# Designing a minibinder for UPF0201 protein DRJ97_04070

The target was UPF0201 protein DRJ97_04070, from the TACK group.

Target sequence: MGRVTVTVELHPTEDEDKVRRAVENVLEASEWRVEEEGDGLKRLVAASTLHGLNRMREKLRRQRTLDAARYMMKRFSTPDKLVFYLHKQAAYAGYVVFCLPEGESPLGPIEVVVEAQDLKKALDWLAPPTSEGKPKYEVPMPEDP

Starting binder: QNYYKLFNKLAKKYGVDMLDVGAMDWNYRKKFYAKYKKDLSLSEVEKFLTKEIKKFIKKEKKQ

In silico complex, binder last:
Amino acid sequence: MGRVTVTVELHPTEDEDKVRRAVENVLEASEWRVEEEGDGLKRLVAASTLHGLNRMREKLRRQRTLDAARYMMKRFSTPDKLVFYLHKQAAYAGYVVFCLPEGESPLGPIEVVVEAQDLKKALDWLAPPTSEGKPKYEVPMPEDP
Amino acid sequence: QNYYKLFNKLAKKYGVDMLDVGAMDWNYRKKFYAKYKKDLSLSEVEKFLTKEIKKFIKKEKKQ
């Protein structure tokens, strides 16, 4: 049904618990595992759901950054996946800040991949179209009936 | 230049977490840009971060 995969780099001088906390500041995740990349680089991979994205969804509205969010979510997505990247250090400070996959987050971004049957509804649920920074409308979370 | 190299260098030198160094940079540059509408050079960032790391270490020891 709706499935979310979260991936973030773990560098040798970073504490795993703090990198996990950076992600958890902006979304709920579980089933954490470590993947070795070679040369001391690791990646943390976790699972989430659309419910786990409620934290980010609420922050986007509070921060009034829905326009930027919607643009970035559309920019890197494919017909099969909603893909976006979050600034790792901003997330550690508790802010949802979207970034490019390379070149903006010095310690690598938090990568979020959403797979759902209705990706348009998922996008509109997360970051609906706006008028003067406010949602034109709200849609319910895509359900798995 | 290369903020990754700077953060890694400072993290190793002072025995602090690289993510904490990165967060100090992000918070400072956000405030600096908001106030002055310009960016800092890498050397200016290093000077600031060295100062902040030393404060951070002091706070950690008092806690």
């Amino acid at each position: 049904m709706g499935r979310v995969t979260v991936t973030v780099e773990l560098h040798p001088t970073e504490d795993e618990d703090k990198v996990r906390r950076a992600v958890e500041n902006v979304l709920e995740a579980s089933e954490w595992r470590v993947e070795e990349e070679g040369d001391g680089l690791k990646r943390l991979v976790a699972a989430s759901t659309l419910h786990g994205l409620n934290r980010m969804r609420e922050k986007l509205r509070r921060q009034r950054t829905l326009d930027a969010a919607r643009y970035m979510m559309k920019r890197f997505s494919t017909p099969d996946k909603l893909v976006f990247y979050l600034h790792k250090q901003a997330a550690y400070a508790g802010y949802v800040v979207f970034c490019l996959p390379e070149g903006e987050s010095p310690l690598g971004p938090i990568e979020v991949v959403v797979e759902a049957q209705d990706l348009k509804k998922a996008l509109d649920w997360l970051a609906p179209p706006t008028s003067e920074g406010k949602p034109k409308y709200e849609v319910p979370m895509p359900e798995d009936p | 230049q290369n903020y990754y190299k700077l953060f890694n260098k400072l993290a190793k030198k002072y025995g602090v977490d690289m993510l904490d160094v990165g967060a100090m940079d992000w918070n400072y540059r956000k405030k600096f840009y908001a106030k002055y509408k310009k960016d800092l050079s890498l050397s200016e960032v290093e000077k600031f971060l060295t100062k902040e790391i030393k404060k951070f270490i002091k706070k950690e020891k008092k806690q």

All the structures and binding outcomes described here came from computation, and none was measured in an experiment.

## Y3→F and M18→H

The first candidate combined Y3→F in the binder's first helix with M18→H in its second, and it ranked far worse than the starting design. Y3 had rested against target P106, while M18 lay against target T13, E14 and L107 and formed a backbone-to-backbone hydrogen bond with T13. The candidate could not be placed reliably on the target. A polar histidine ring may have fitted poorly beside L107, though either substitution could have been responsible.

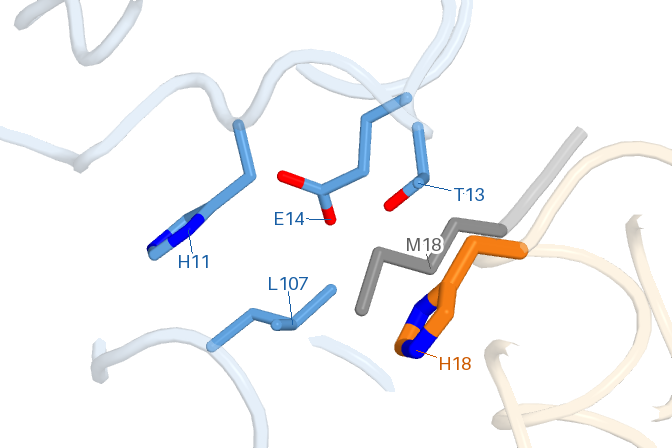
M18→H beside target H11, T13, E14 and L107, with the old side chain in gray, the new one in orange and target residues in blue. In every panel, a dashed line is a polar contact in that particular model; some don't hold up in repeat predictions, and the text doesn't count them.

## Y3→E and A23→K

Pairing Y3→E with A23→K, in the second helix, was predicted to be helpful. Glutamate kept the contact with target P106, so position 3 did not need a ring. Where alanine had reached only target Y92, the longer lysine also met A93, plausibly covering more surface with its hydrocarbon stem. Both substitutions were carried forward in what became the current lead.

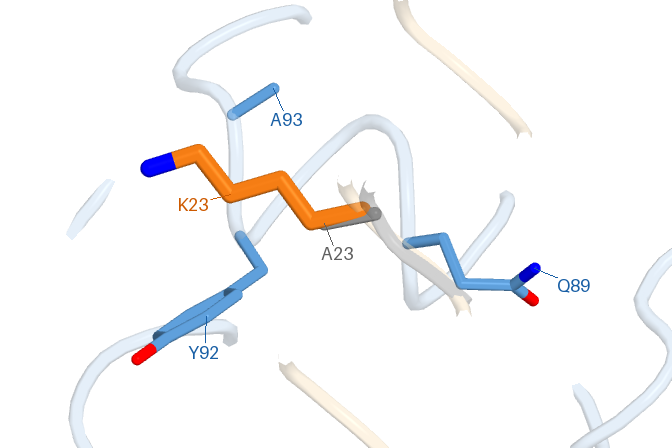
A23→K with target Q89, Y92 and A93.

## D17→K and K30→L

With D17→K in the loop before the second helix and K30→L within that helix, the design was predicted to bind far worse. D17 had sat against target E14, D15 and K18 and hydrogen-bonded to the backbone of D15, whereas K30 only grazed target Y95. Lysine might seem a better neighbor for the acidic D15, but its side chain cannot accept a hydrogen bond and might repel K18. No dependable complex emerged to test that reading.

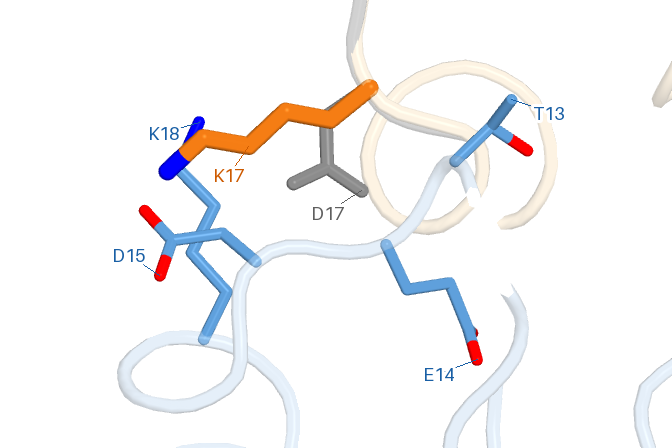
D17→K overlaid on the earlier design's pose, near target T13, E14, D15 and K18.

## Y4→Q, F7→H and L19→F

The combination of Y4→Q, F7→H and L19→F was predicted to be strongly deleterious, and its position on the target was uncertain. In the first helix, Y4 had hydrogen-bonded to target H11 and touched L107, while F7 covered target P106 and L107. In the second, L19 had nestled among target K18, V19, K88, Q89 and Y92. Polar replacements probably suited the oily P106 and L107 poorly, and phenylalanine may have crowded the leucine's pocket.

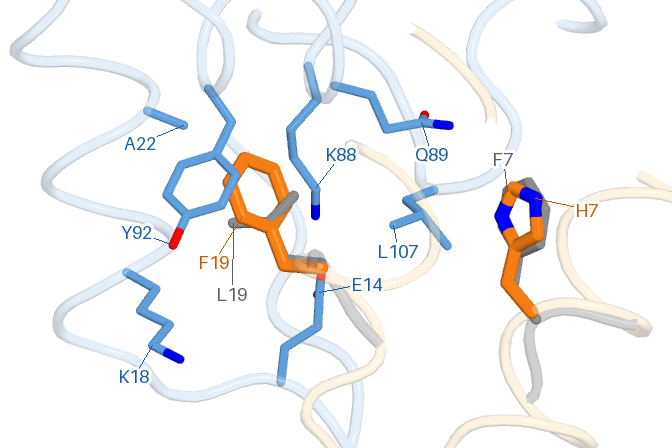
L19→F and F7→H overlaid on the earlier pose, with target residues including K18, K88, Y92 and L107.

## D17→N and K30→L

This candidate carried D17→N with K30→L and ranked far worse than the current lead, with no trustworthy binding arrangement. Asparagine keeps roughly the shape of aspartate without its charge, so the negative charge near target K18 may have mattered. However, both D17 candidates included K30→L, and losing the lysine near target Y95 could equally explain both results.

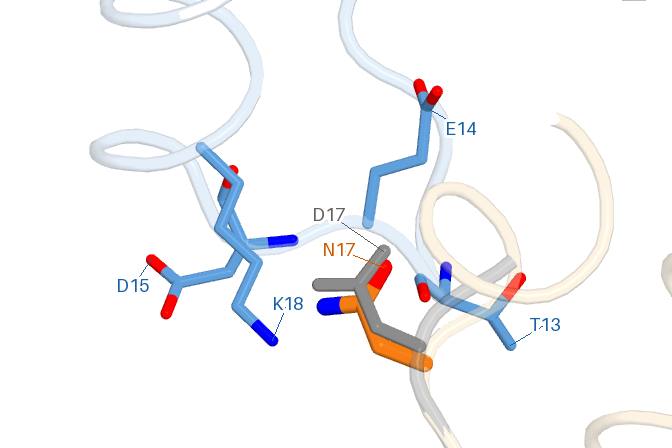
D17→N superimposed on the earlier pose, beside target T13, E14, D15 and K18.

## Y4→S, A11→S and G22→L

Together, Y4→S, A11→S and G22→L were predicted to be very harmful. Serine was probably too short to replace the Y4 ring against target H11 and L107. A11 in the first helix and G22 in the second had only brushed target T13 and Q89, respectively, but a leucine needs much more room than a glycine. Without a reliable complex, lost packing could not be distinguished from new crowding.

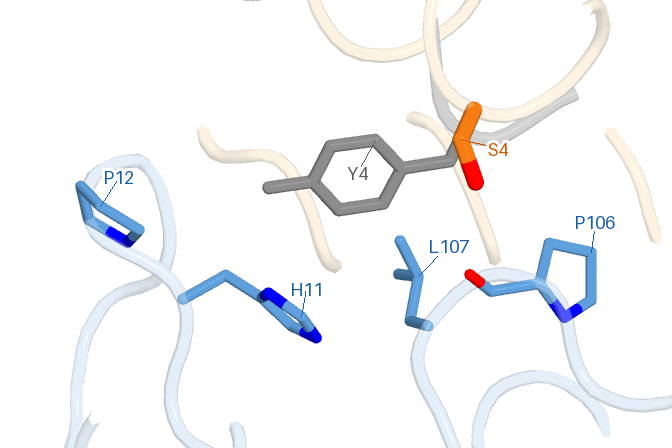
Y4→S overlaid on the earlier pose, with target H11, P12, P106 and L107.

## F7→Y and L19→I

The candidate with F7→Y and L19→I ranked worse. Tyrosine kept the contacts with target P106 and L107 and added a hydrogen bond to Q89. Isoleucine stayed in the pocket, losing target Q89 and picking up E14 and L107. Elsewhere, binder N8 lost its hydrogen bond to target T13, and M18 lost touch with target E14. The new contacts may have come at the cost of a poorer fit along that target loop.

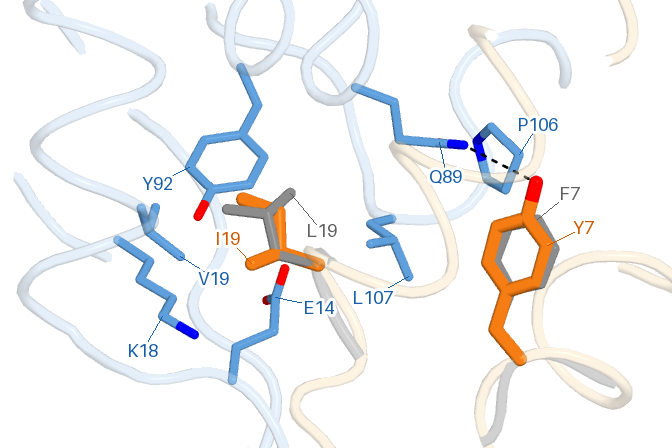
L19→I and F7→Y among target E14, K18, V19, Q89, Y92, P106 and L107.

## E3→L and L19→D

Predicted binding was far worse after E3→L and L19→D, and the binder had no clear placement. E3 had touched only target P106, while L19 filled a pocket lined by target V19, Y92 and neighboring side chains. Burying a charged aspartate there would mean stripping away its water, which made L19→D the likelier cause.

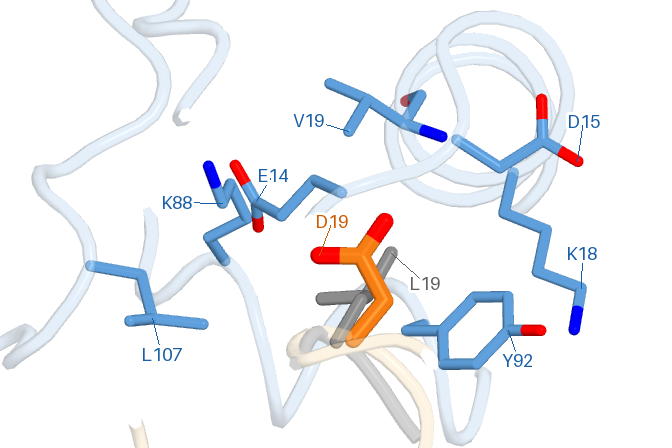
L19→D superimposed on the earlier pose, with target residues including E14, K18, V19 and Y92.

## D25→N and K30→R

Two second-helix substitutions, D25→N and K30→R, were predicted to be deleterious. Neither residue at position 25 held a lasting contact, and arginine skimmed target Y95 just as lysine had. Farther away, the hydrogen bond from N8 to target T13 and the contact from M18 to target E14 disappeared. The contacts at the substituted positions did not explain the decline.

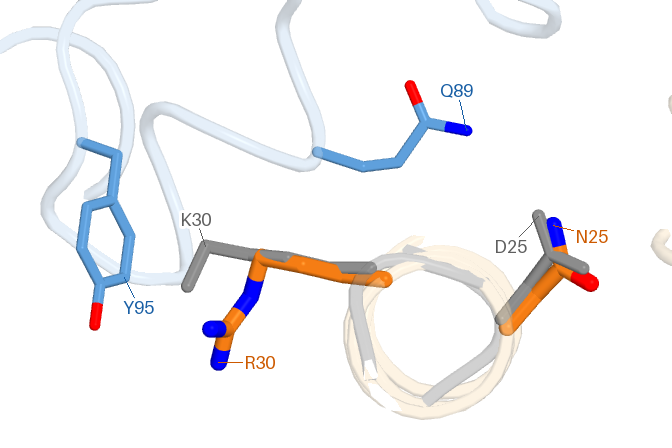
K30→R and D25→N with target Q89 and Y95.

## Q1→E, E3→Q and L19→Y

A candidate bearing Q1→E, E3→Q and L19→Y ranked far worse and gave no credible complex. Q1, at the binder's tip, had made no consistent contact, and glutamine resembles the glutamate that lay against target P106. Suspicion therefore fell on tyrosine, whose ring may have been too large for the space between target V19 and Y92.

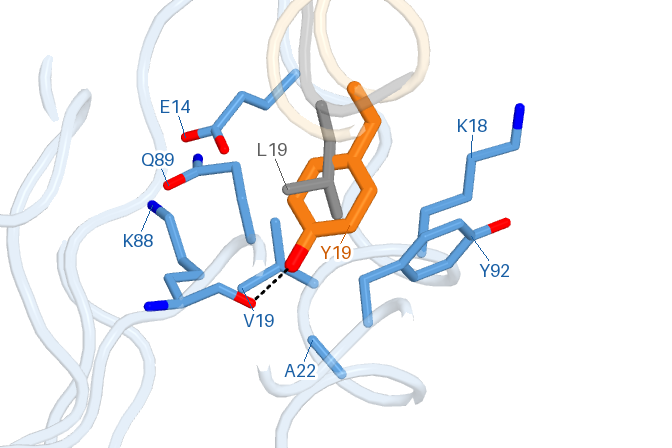
L19→Y with target residues including K18, V19, K88 and Y92.

## F7→M, K12→L and L19→K

The set F7→M, K12→L and L19→K was predicted to be highly harmful. It removed the ring against target P106 and L107, replaced the first-helix lysine touching target T13, and put a positive charge where leucine had met target K18 and K88. Repulsion in that pocket was a plausible cause, although the modelled complex was too uncertain to show it.

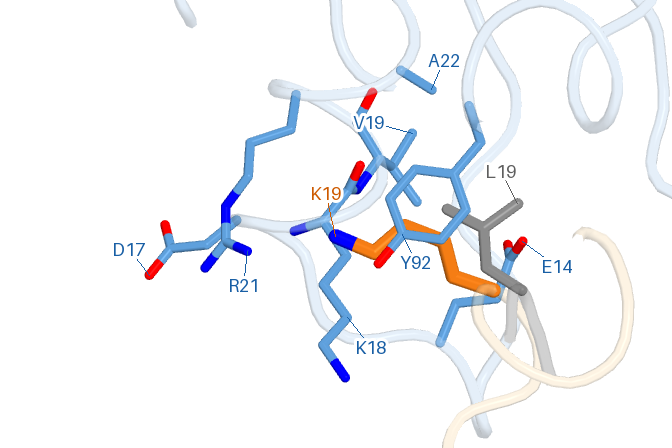
L19→K overlaid on the earlier pose, with target residues including E14, K18, V19 and Y92.

## K12→V, L19→V and K30→I

With K12→V, L19→V and K30→I, the binder ranked far worse and lacked a well-defined position on the target. Valine is hydrophobic but shorter than leucine, so it may have underfilled the pocket beside target Y92. All three new side chains also branch next to the backbone, which helices tend to disfavor.

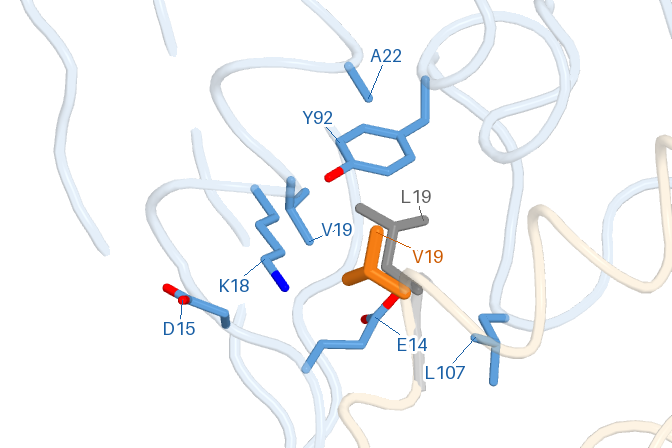
L19→V with target residues including K18, V19, Y92 and L107.

## Y4→F, M18→A and W26→A

Making Y4→F, M18→A and W26→A at once was predicted to be severely deleterious. Each removed something: the hydroxyl near target H11, the methionine chain along target E14 and L107, and the second-helix tryptophan ring across target A90, A93 and Y95. Alanine could hardly cover the same surface as that broad ring, but no convincing complex remained to show which loss mattered.

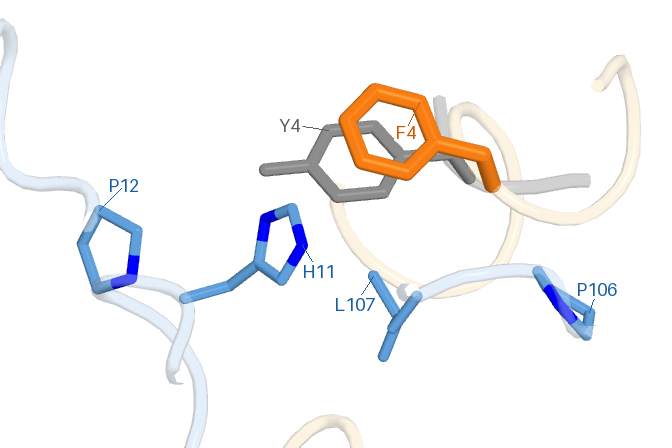
Y4→F with target H11, P12, P106 and L107.

## M18→A and T50→I

The pair M18→A and T50→I ranked better and became part of the current lead. Alanine gave up target E14 and L107 but kept both the packing and the backbone hydrogen bond with T13. Binder N8 gained packing against T13, while Y4 lost its hold on target H11. A smaller residue may have let the binder settle differently on this loop. Position 50, in the third helix, made no regular target contact before or after, though an effect on the binder's fold was possible.

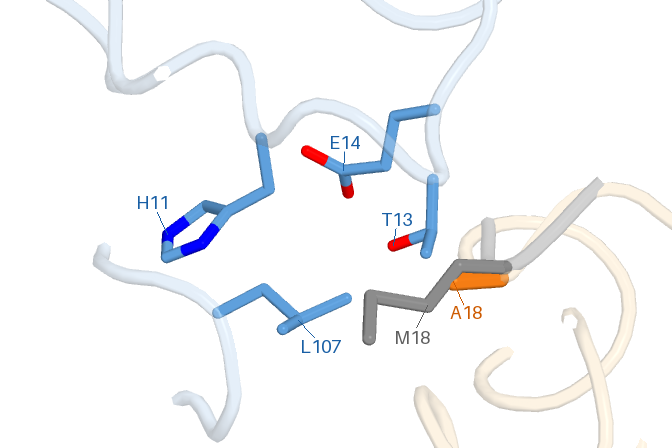
M18→A with target H11, T13, E14 and L107.

## E3→M, Y4→F and F7→L

Three first-helix substitutions, E3→M, Y4→F and F7→L, were predicted to be beneficial, and all were kept. M3 stayed on target P106, F4 added target H11 to its predecessor's contacts with P106 and L107, and L7 reached both P106 and L107 where F7 had by then touched only P106. This uniformly nonpolar face probably matched the proline and leucine well.

Elsewhere, A18 met target L107, D20 leaned on target K18, and the G22 backbone hydrogen-bonded to target Q89. Packing was lost between D17 and target D15, and between L19 and target Q89.

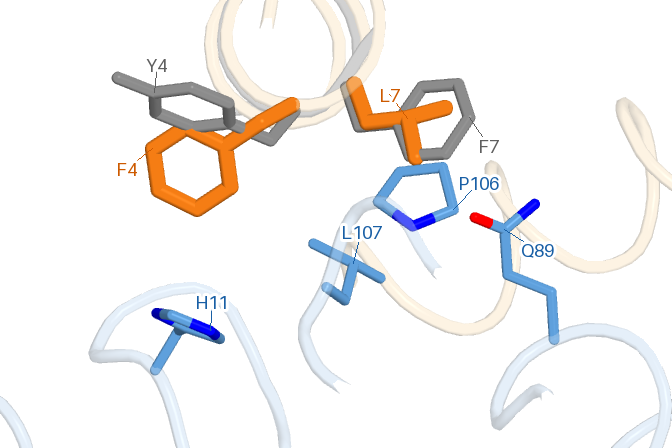
Y4→F and F7→L with target H11, Q89, P106 and L107.

## N2→P and N27→I

Introducing N2→P in the first helix and N27→I in the second was predicted to be roughly neutral, so the current lead stood. Position 2 had no persistent contact either way. Isoleucine settled against target A93, which asparagine had hardly reached, and D17 and L19 regained their packing on target D15 and Q89. Against that, G22 and D25 lost hydrogen bonds to target Q89, and A18 left target L107. The gains and losses may have cancelled.

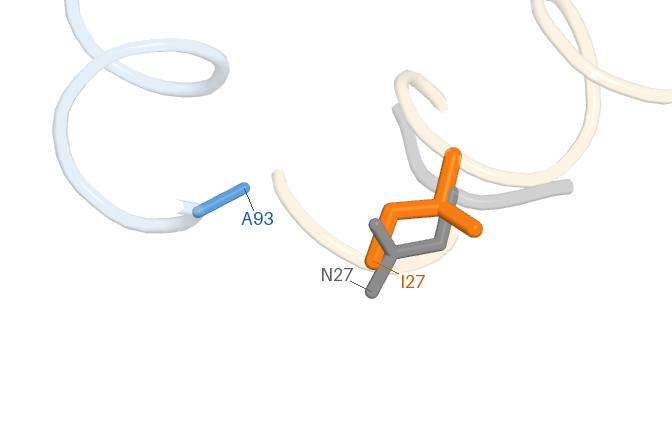
N27→I with target A93.

## What this target wants from a binder

The best design overall came from the E3→M, Y4→F and F7→L candidate. Relative to the start it carried Y3→M, Y4→F, F7→L, M18→A, A23→K and T50→I, and it ranked far better, with a confidently predicted interface.

Final binder: QNMFKLLNKLAKKYGVDALDVGKMDWNYRKKFYAKYKKDLSLSEVEKFLIKEIKKFIKKEKKQ

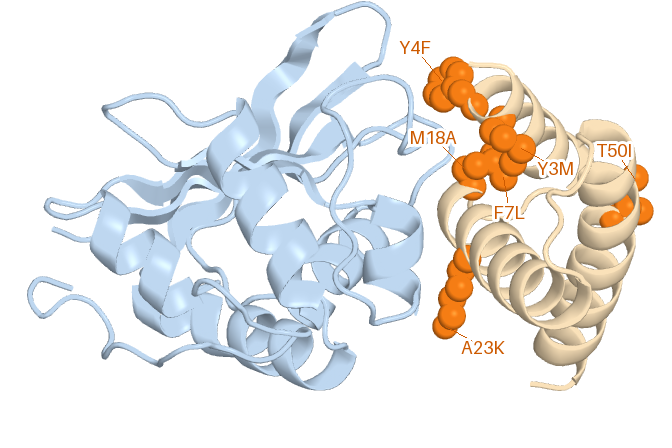
The whole final complex, with the target in pale blue, the binder in pale orange and side chains that differ from the start as orange spheres.

The predictions favored nonpolar side chains at binder positions 3, 4 and 7, against target P106 and L107, and a leucine at 19 among target K18, V19, K88 and Y92. Every candidate that replaced this leucine ranked worse, whether with an aromatic, charged or differently branched residue, although each carried other substitutions too.

Along the target loop around T13, the favored design used hydrogen bonds from N8, D17 and the backbone of position 18, where alanine sufficed. Binder D20 formed a salt bridge with target K18 and a hydrogen bond with Y92. Farther along, a long K23 and a broad W26 covered the surface around target A93. W26 probably mattered, since the two substitutions that accompanied its removal both appeared later in improved designs. G22 and D25 hydrogen-bonded to target Q89, and K30 to target Y95.

The predictions argued against polar residues such as serine, glutamine or histidine in place of the rings at 4 and 7, histidine at 18, bulk at 22, and replacing D17, L19, W26 or K30. Because the substitutions always came in groups, each of these preferences remains an inference.